# Mutating a minibinder against a Holdemania PTS subunit IIB

The binder covers a hydrophobic, largely helical patch, edged with positive charges, on subunit IIB of the PTS mannose/fructose/sorbose transporter from Holdemania. All structures and outcomes here are predictions, and experiments might disagree.

Target sequence: MIKLIRSDDRLIHGQCVTQIVKLYAIQHILVIDDFTATNPFLKRIFEKAVPSNITAEALTFDQAISAARKAVDNEVSTLILMKTPLVMQRLLEAVEDLPKDLNIASLAAGQDRTAVTKYAYLTPQEISAVKQMSEDGVHIWFRLIPTSPCTEWDSIKMNY

Starting binder, 63 residues: MTRLQQLVAMMERLGFSPEELREFVEEFEPFAEDEDSAEGASEEQRYVFRIMVRYLDRHFFGV

Initially, binder helix 3 lies across target F35, L42, I45 and A49. Helix 2 covers target F41, while helix 1 and the following loop reach target R44 and K48. Each mutant is made from, and compared with, the incumbent, the best design so far.

## V48W

Q: What does tryptophan do in place of binder V48, in helix 3?

A: Predicted affinity decreases, so the starting design stays. Valine rests against target F35 and L42. Tryptophan may be too bulky there, but this mutant cannot be placed reliably, leaving its contacts unknown.

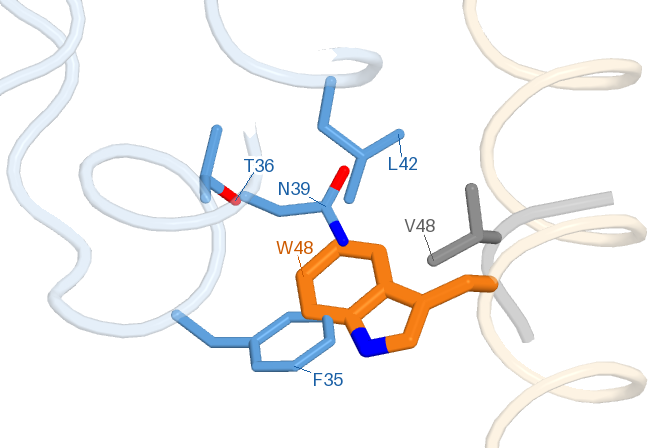
V48W laid onto the earlier design's pose, with the old side chain gray, the new one orange, and target F35, T36, N39 and L42 blue. Here and below, any dashes link polar atoms that lie close in one sampled model; the description keeps to bonds found in a majority of the models.

## R58D

Q: How does reversing the charge of binder R58, late in helix 3, affect binding?

A: The mutant is predicted to bind far more tightly and becomes the incumbent. Arginine has no lasting partner, whereas aspartate touches target G14 and hydrogen-bonds to its backbone. A short carboxylate accepts hydrogen bonds well, which probably suits this loop. Elsewhere, binder F16, E23 and R54 gain contacts with target K48, F41 and R10, respectively.

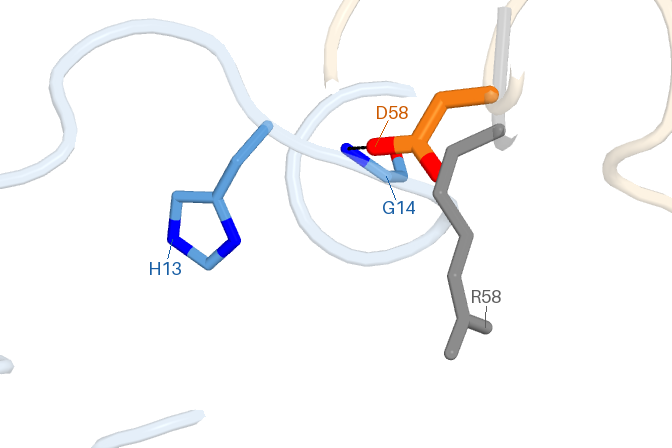
R58D beside target H13 and G14.

## R54E

Q: What follows from the same reversal at binder R54, one turn earlier?

A: Predicted affinity is about the same, and R54 stays. Arginine touches target R10 despite their like charges. Glutamate finds no steady partner, and binder E23 leaves target F41. Relief from repulsion may offset the lost contacts.

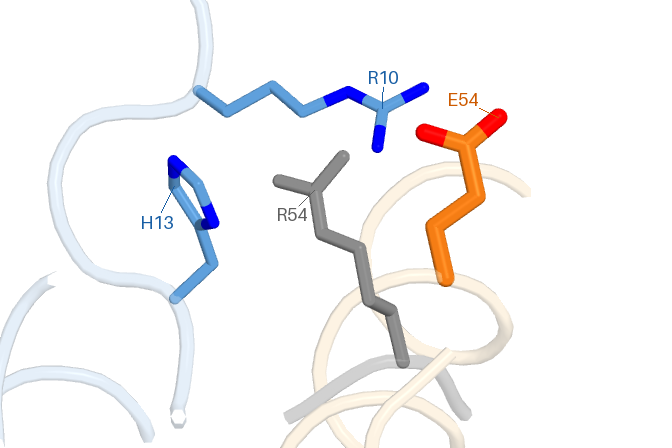
R54E beside target R10 and H13.

## R54Q

Q: How does uncharged glutamine fare at binder position 54?

A: The predicted effect is neutral, leaving the incumbent in place. Glutamine also gives up target R10, suggesting a similar trade. Binder E23 loses target F41, and binder Y55 loses its hydrogen bond to the backbone of target I12.

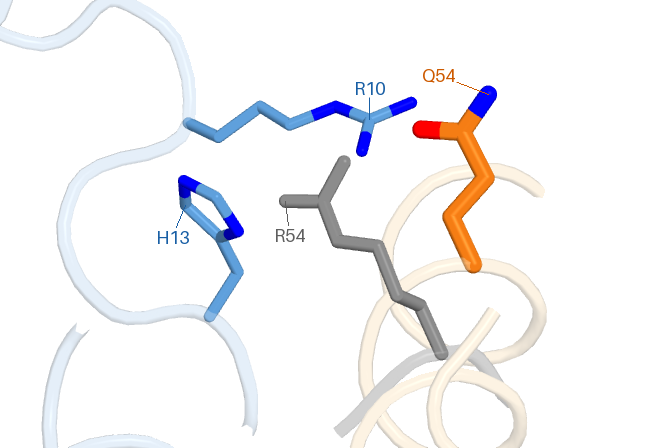
R54Q near target R10 and H13.

## L14F

Q: What happens when binder L14, ending helix 1, becomes aromatic?

A: The calculation disfavors it, so leucine stays. Leucine touches target K48, and phenylalanine adds I45 and A49. Binder M10 also reaches target I45, but binder E23, Y55 and L56 lose contacts with target F41, R10 and I45, respectively. The ring may win its place by displacing other parts of the interface.

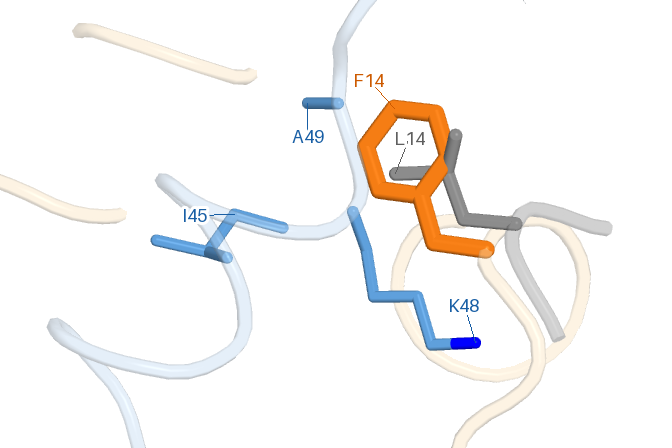
L14F with target I45, K48 and A49.

## L14I

Q: What about isoleucine at binder position 14?

A: It is predicted to be harmless, but is not kept. Like leucine, it leans against target K48, consistent with two equally sized aliphatic side chains doing the same job.

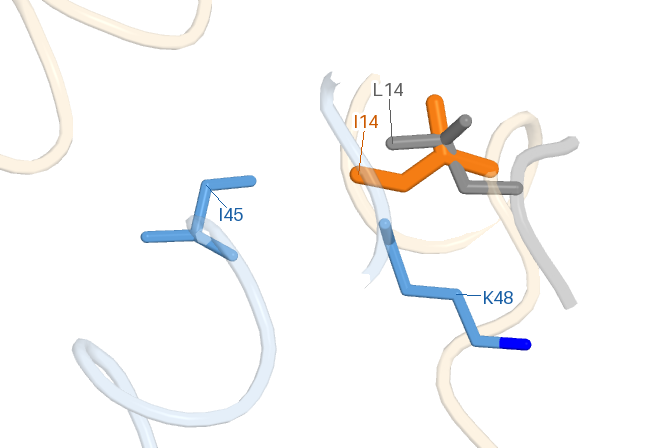
L14I with target I45 and K48.

## R54N

Q: How does asparagine, a short amide, compare with binder R54?

A: Predicted binding hardly changes, and arginine remains. Contact with target R10 disappears, as do binder L14's contact with target K48 and binder Y55's hydrogen bond to target I12. In this incumbent, position 54 seems to contribute little on balance.

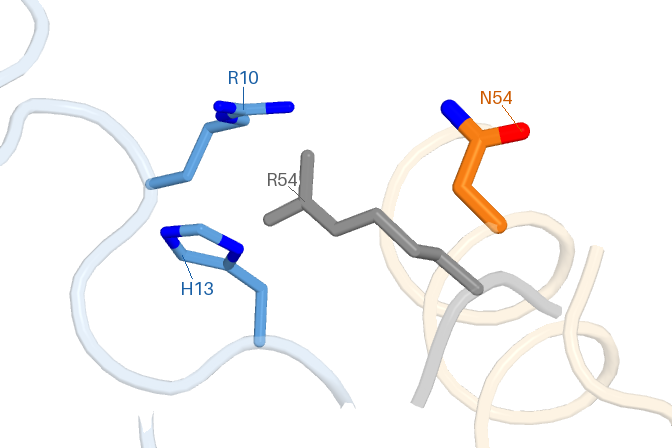
R54N alongside target R10 and H13.

## D58Y

Q: What is the effect of exchanging binder D58 for tyrosine?

A: The mutant is predicted to bind more weakly, so aspartate is retained. Tyrosine still touches target G14, but hydrogen-bonds to target T18 instead of the G14 backbone, and contacts elsewhere are reshuffled. Both arginine and tyrosine lack that backbone bond, suggesting that it underlies aspartate's advantage.

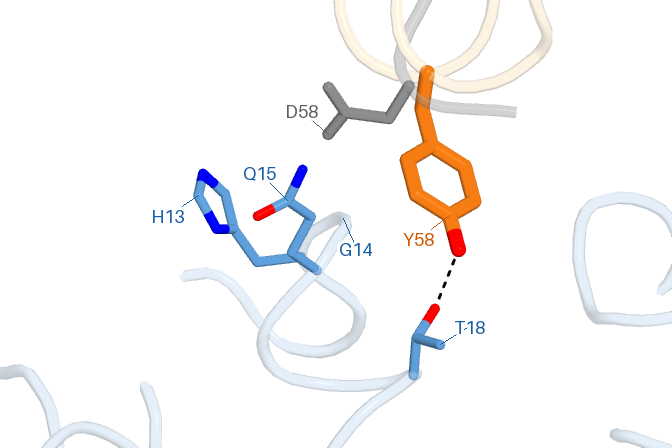
D58Y with target H13, G14, Q15 and T18.

## V48H

Q: How does polar histidine perform in place of binder V48?

A: The predicted effect is negative, and valine stays. Histidine keeps target F35 and hydrogen-bonds to N39, but loses L42. Binder F28 and E44 also part from target F41 and F35, respectively. The new bond apparently cannot repay the lost hydrophobic fit.

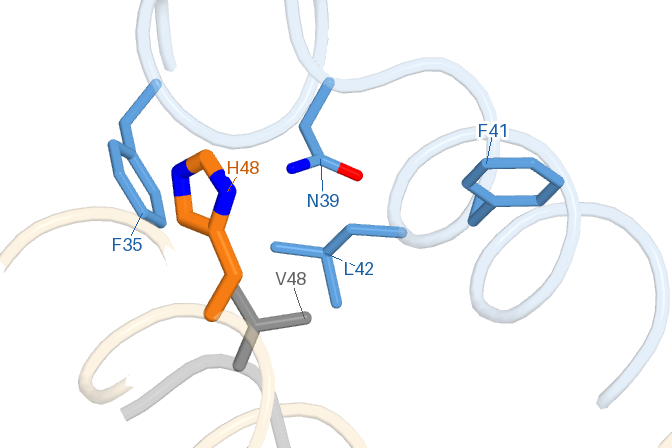
V48H among target F35, N39, F41 and L42.

## F16E

Q: What if binder F16, in the loop after helix 1, becomes acidic?

A: The calculation has no clear preference, so F16 remains. Phenylalanine lies against target R44, I45 and K48. Glutamate forms salt bridges with R44 and K48 but loses I45, while binder E23, L56 and H59 also lose contacts. Charge pairing seems roughly to balance the lost packing.

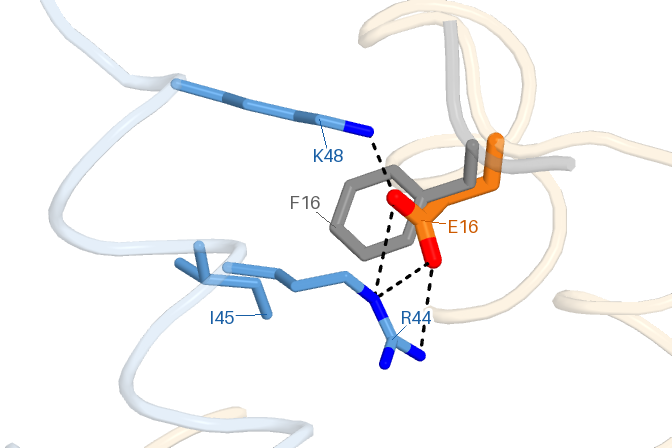
F16E facing target R44, I45 and K48.

## Y55V

Q: What comes of shrinking binder Y55, in helix 3, to valine?

A: Predicted affinity increases greatly, making Y55V/R58D the incumbent. Tyrosine touches target I12, I45 and F46 and hydrogen-bonds to the backbones of R10 and I12. Valine keeps only I45 and F46, while binder R54 takes up a bond to the target I12 backbone. The compact side chain may let the helix seat more comfortably.

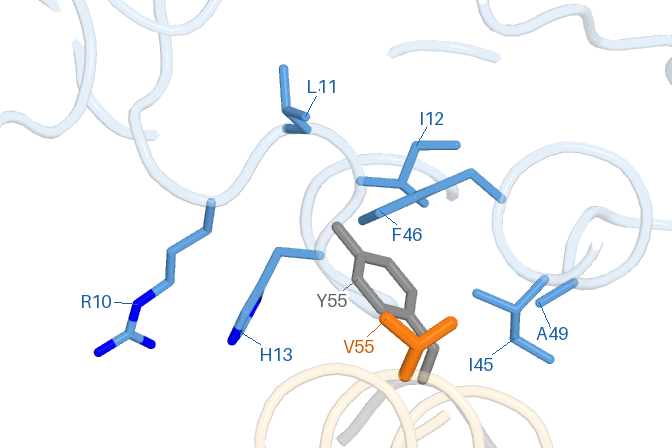
Y55V with target R10, I12, I45, F46 and their neighbours.

## F28K

Q: How does lysine fare in place of binder F28, in helix 2?

A: It is predicted to be very harmful and is dropped. Phenylalanine meets the ring of target F41, whereas lysine holds no stable contact. Binder V48 and M52 also lose target L42, and binder Y47 loses its hydrogen bond to target K83. The aromatic pairing probably helps position helix 3 too.

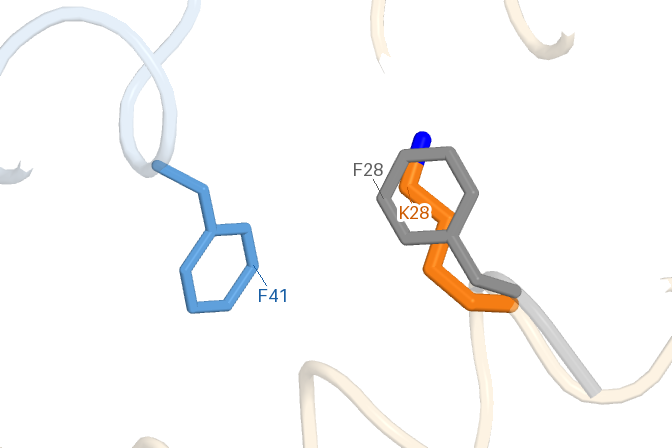
F28K opposite target F41.

## F24P

Q: What does proline do at binder F24, within helix 2?

A: Predicted affinity decreases sharply, and F24 stays. Proline still touches target F41, which binder M11 now reaches too. However, binder E23 and E27 lose that ring, and binder V48 loses target N39. Lacking a backbone amide hydrogen, proline likely distorts the helix.

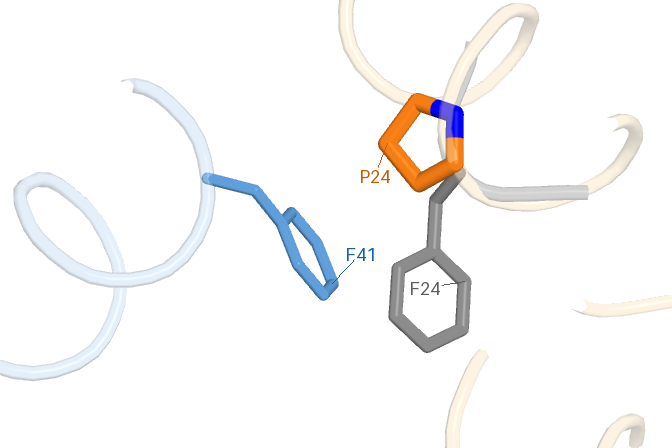
F24P next to target F41.

## M52A

Q: What results from trimming binder M52, in helix 3, to alanine?

A: The calculation favors it, and M52A/Y55V/R58D becomes the incumbent. Methionine contacts target F41, L42 and I45, while alanine only grazes the last two. The contacts do not explain the gain, though relief of crowding is possible.

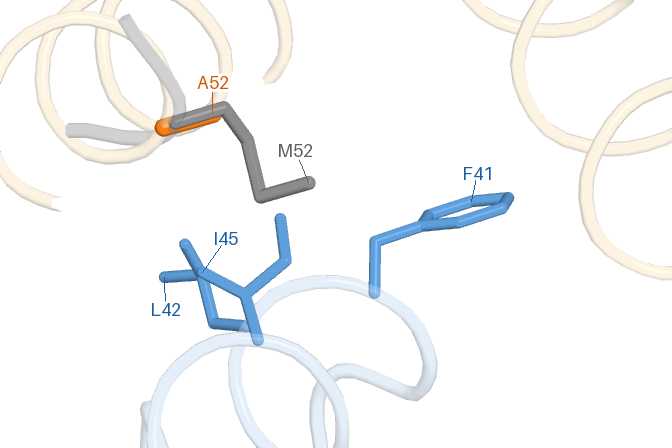
M52A with target F41, L42 and I45.

## V48L

Q: How does leucine, one carbon larger, compare with binder V48?

A: The mutant is predicted to bind much more weakly, so valine remains. Both residues touch target F35, N39 and L42, and the only loss is between binder E44 and target F35. That hardly explains so large a drop, but every replacement tried here is bigger than valine, suggesting limited room.

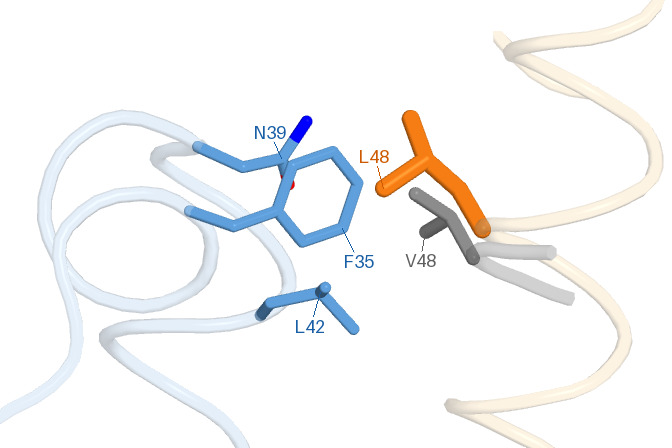
V48L among target F35, N39 and L42.

## V63M

Q: What happens when the binder's C-terminal V63 becomes methionine?

A: Predicted affinity holds about level, and the mutation is not carried forward. Valine only brushes target H13, whereas methionine engages it through a backbone hydrogen bond. Chain ends are often mobile, which may limit that bond's value.

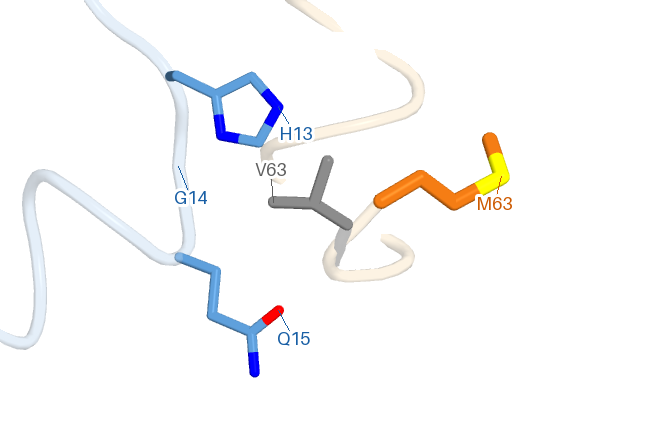
V63M near target H13, G14 and Q15.

## H59F

Q: How does phenylalanine perform at binder H59, late in helix 3?

A: The predicted effect is negligible, and histidine stays. Either ring rests against target A49 and V50, so ring polarity appears to matter little here.

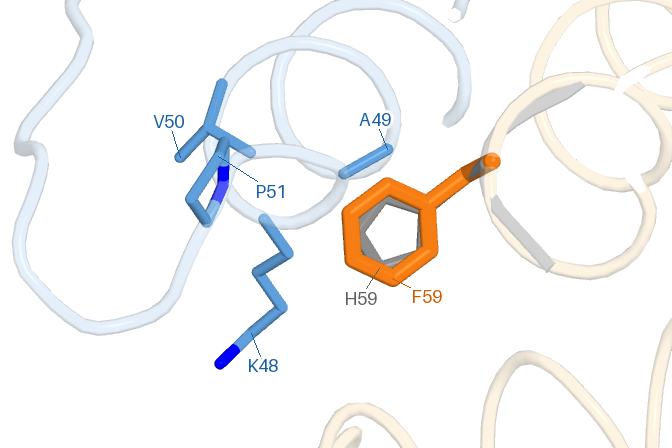
H59F beside target K48, A49, V50 and P51.

## M52A/Y55V/R58D

The best design overall carries M52A/Y55V/R58D. It is predicted to bind far more tightly than the start, with a confidently modelled interface.

Final sequence: MTRLQQLVAMMERLGFSPEELREFVEEFEPFAEDEDSAEGASEEQRYVFRIAVRVLDDHFFGV

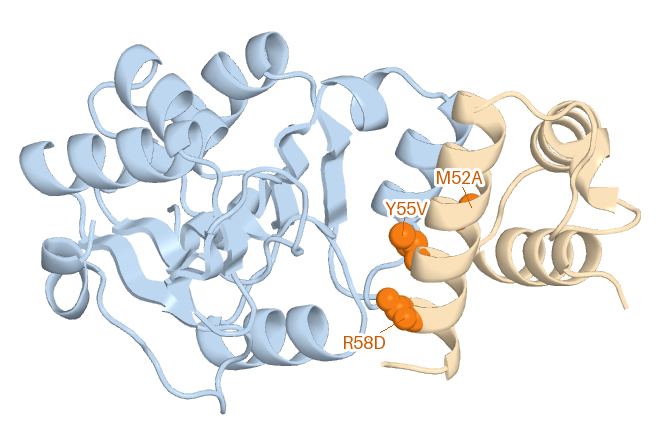
The final complex, with the target pale blue, the binder pale orange and the M52A/Y55V/R58D side chains as orange spheres.

## What this target wants

The predictions favor a closely fitted hydrophobic core. Aromatic binder F24 and F28 cover target F41, while compact V48, A52 and V55 face the patch formed by target F35, L42, I45 and F46. They also favor aspartate at binder position 58, although the bond it first makes to target G14 is not among the final design's steady contacts.

At the rim, binder E20 pairs with target R44, and binder position 14 suits leucine or isoleucine. Binder positions 16, 54, 59 and 63 tolerate the substitutions tried, though those at 54 all precede Y55V.

The calculations argue against enlarging binder V48, or placing lysine at 28, proline at 24, phenylalanine at 14 or tyrosine at 58. On this surface, a side chain's fit seems to matter more than how many target residues it reaches.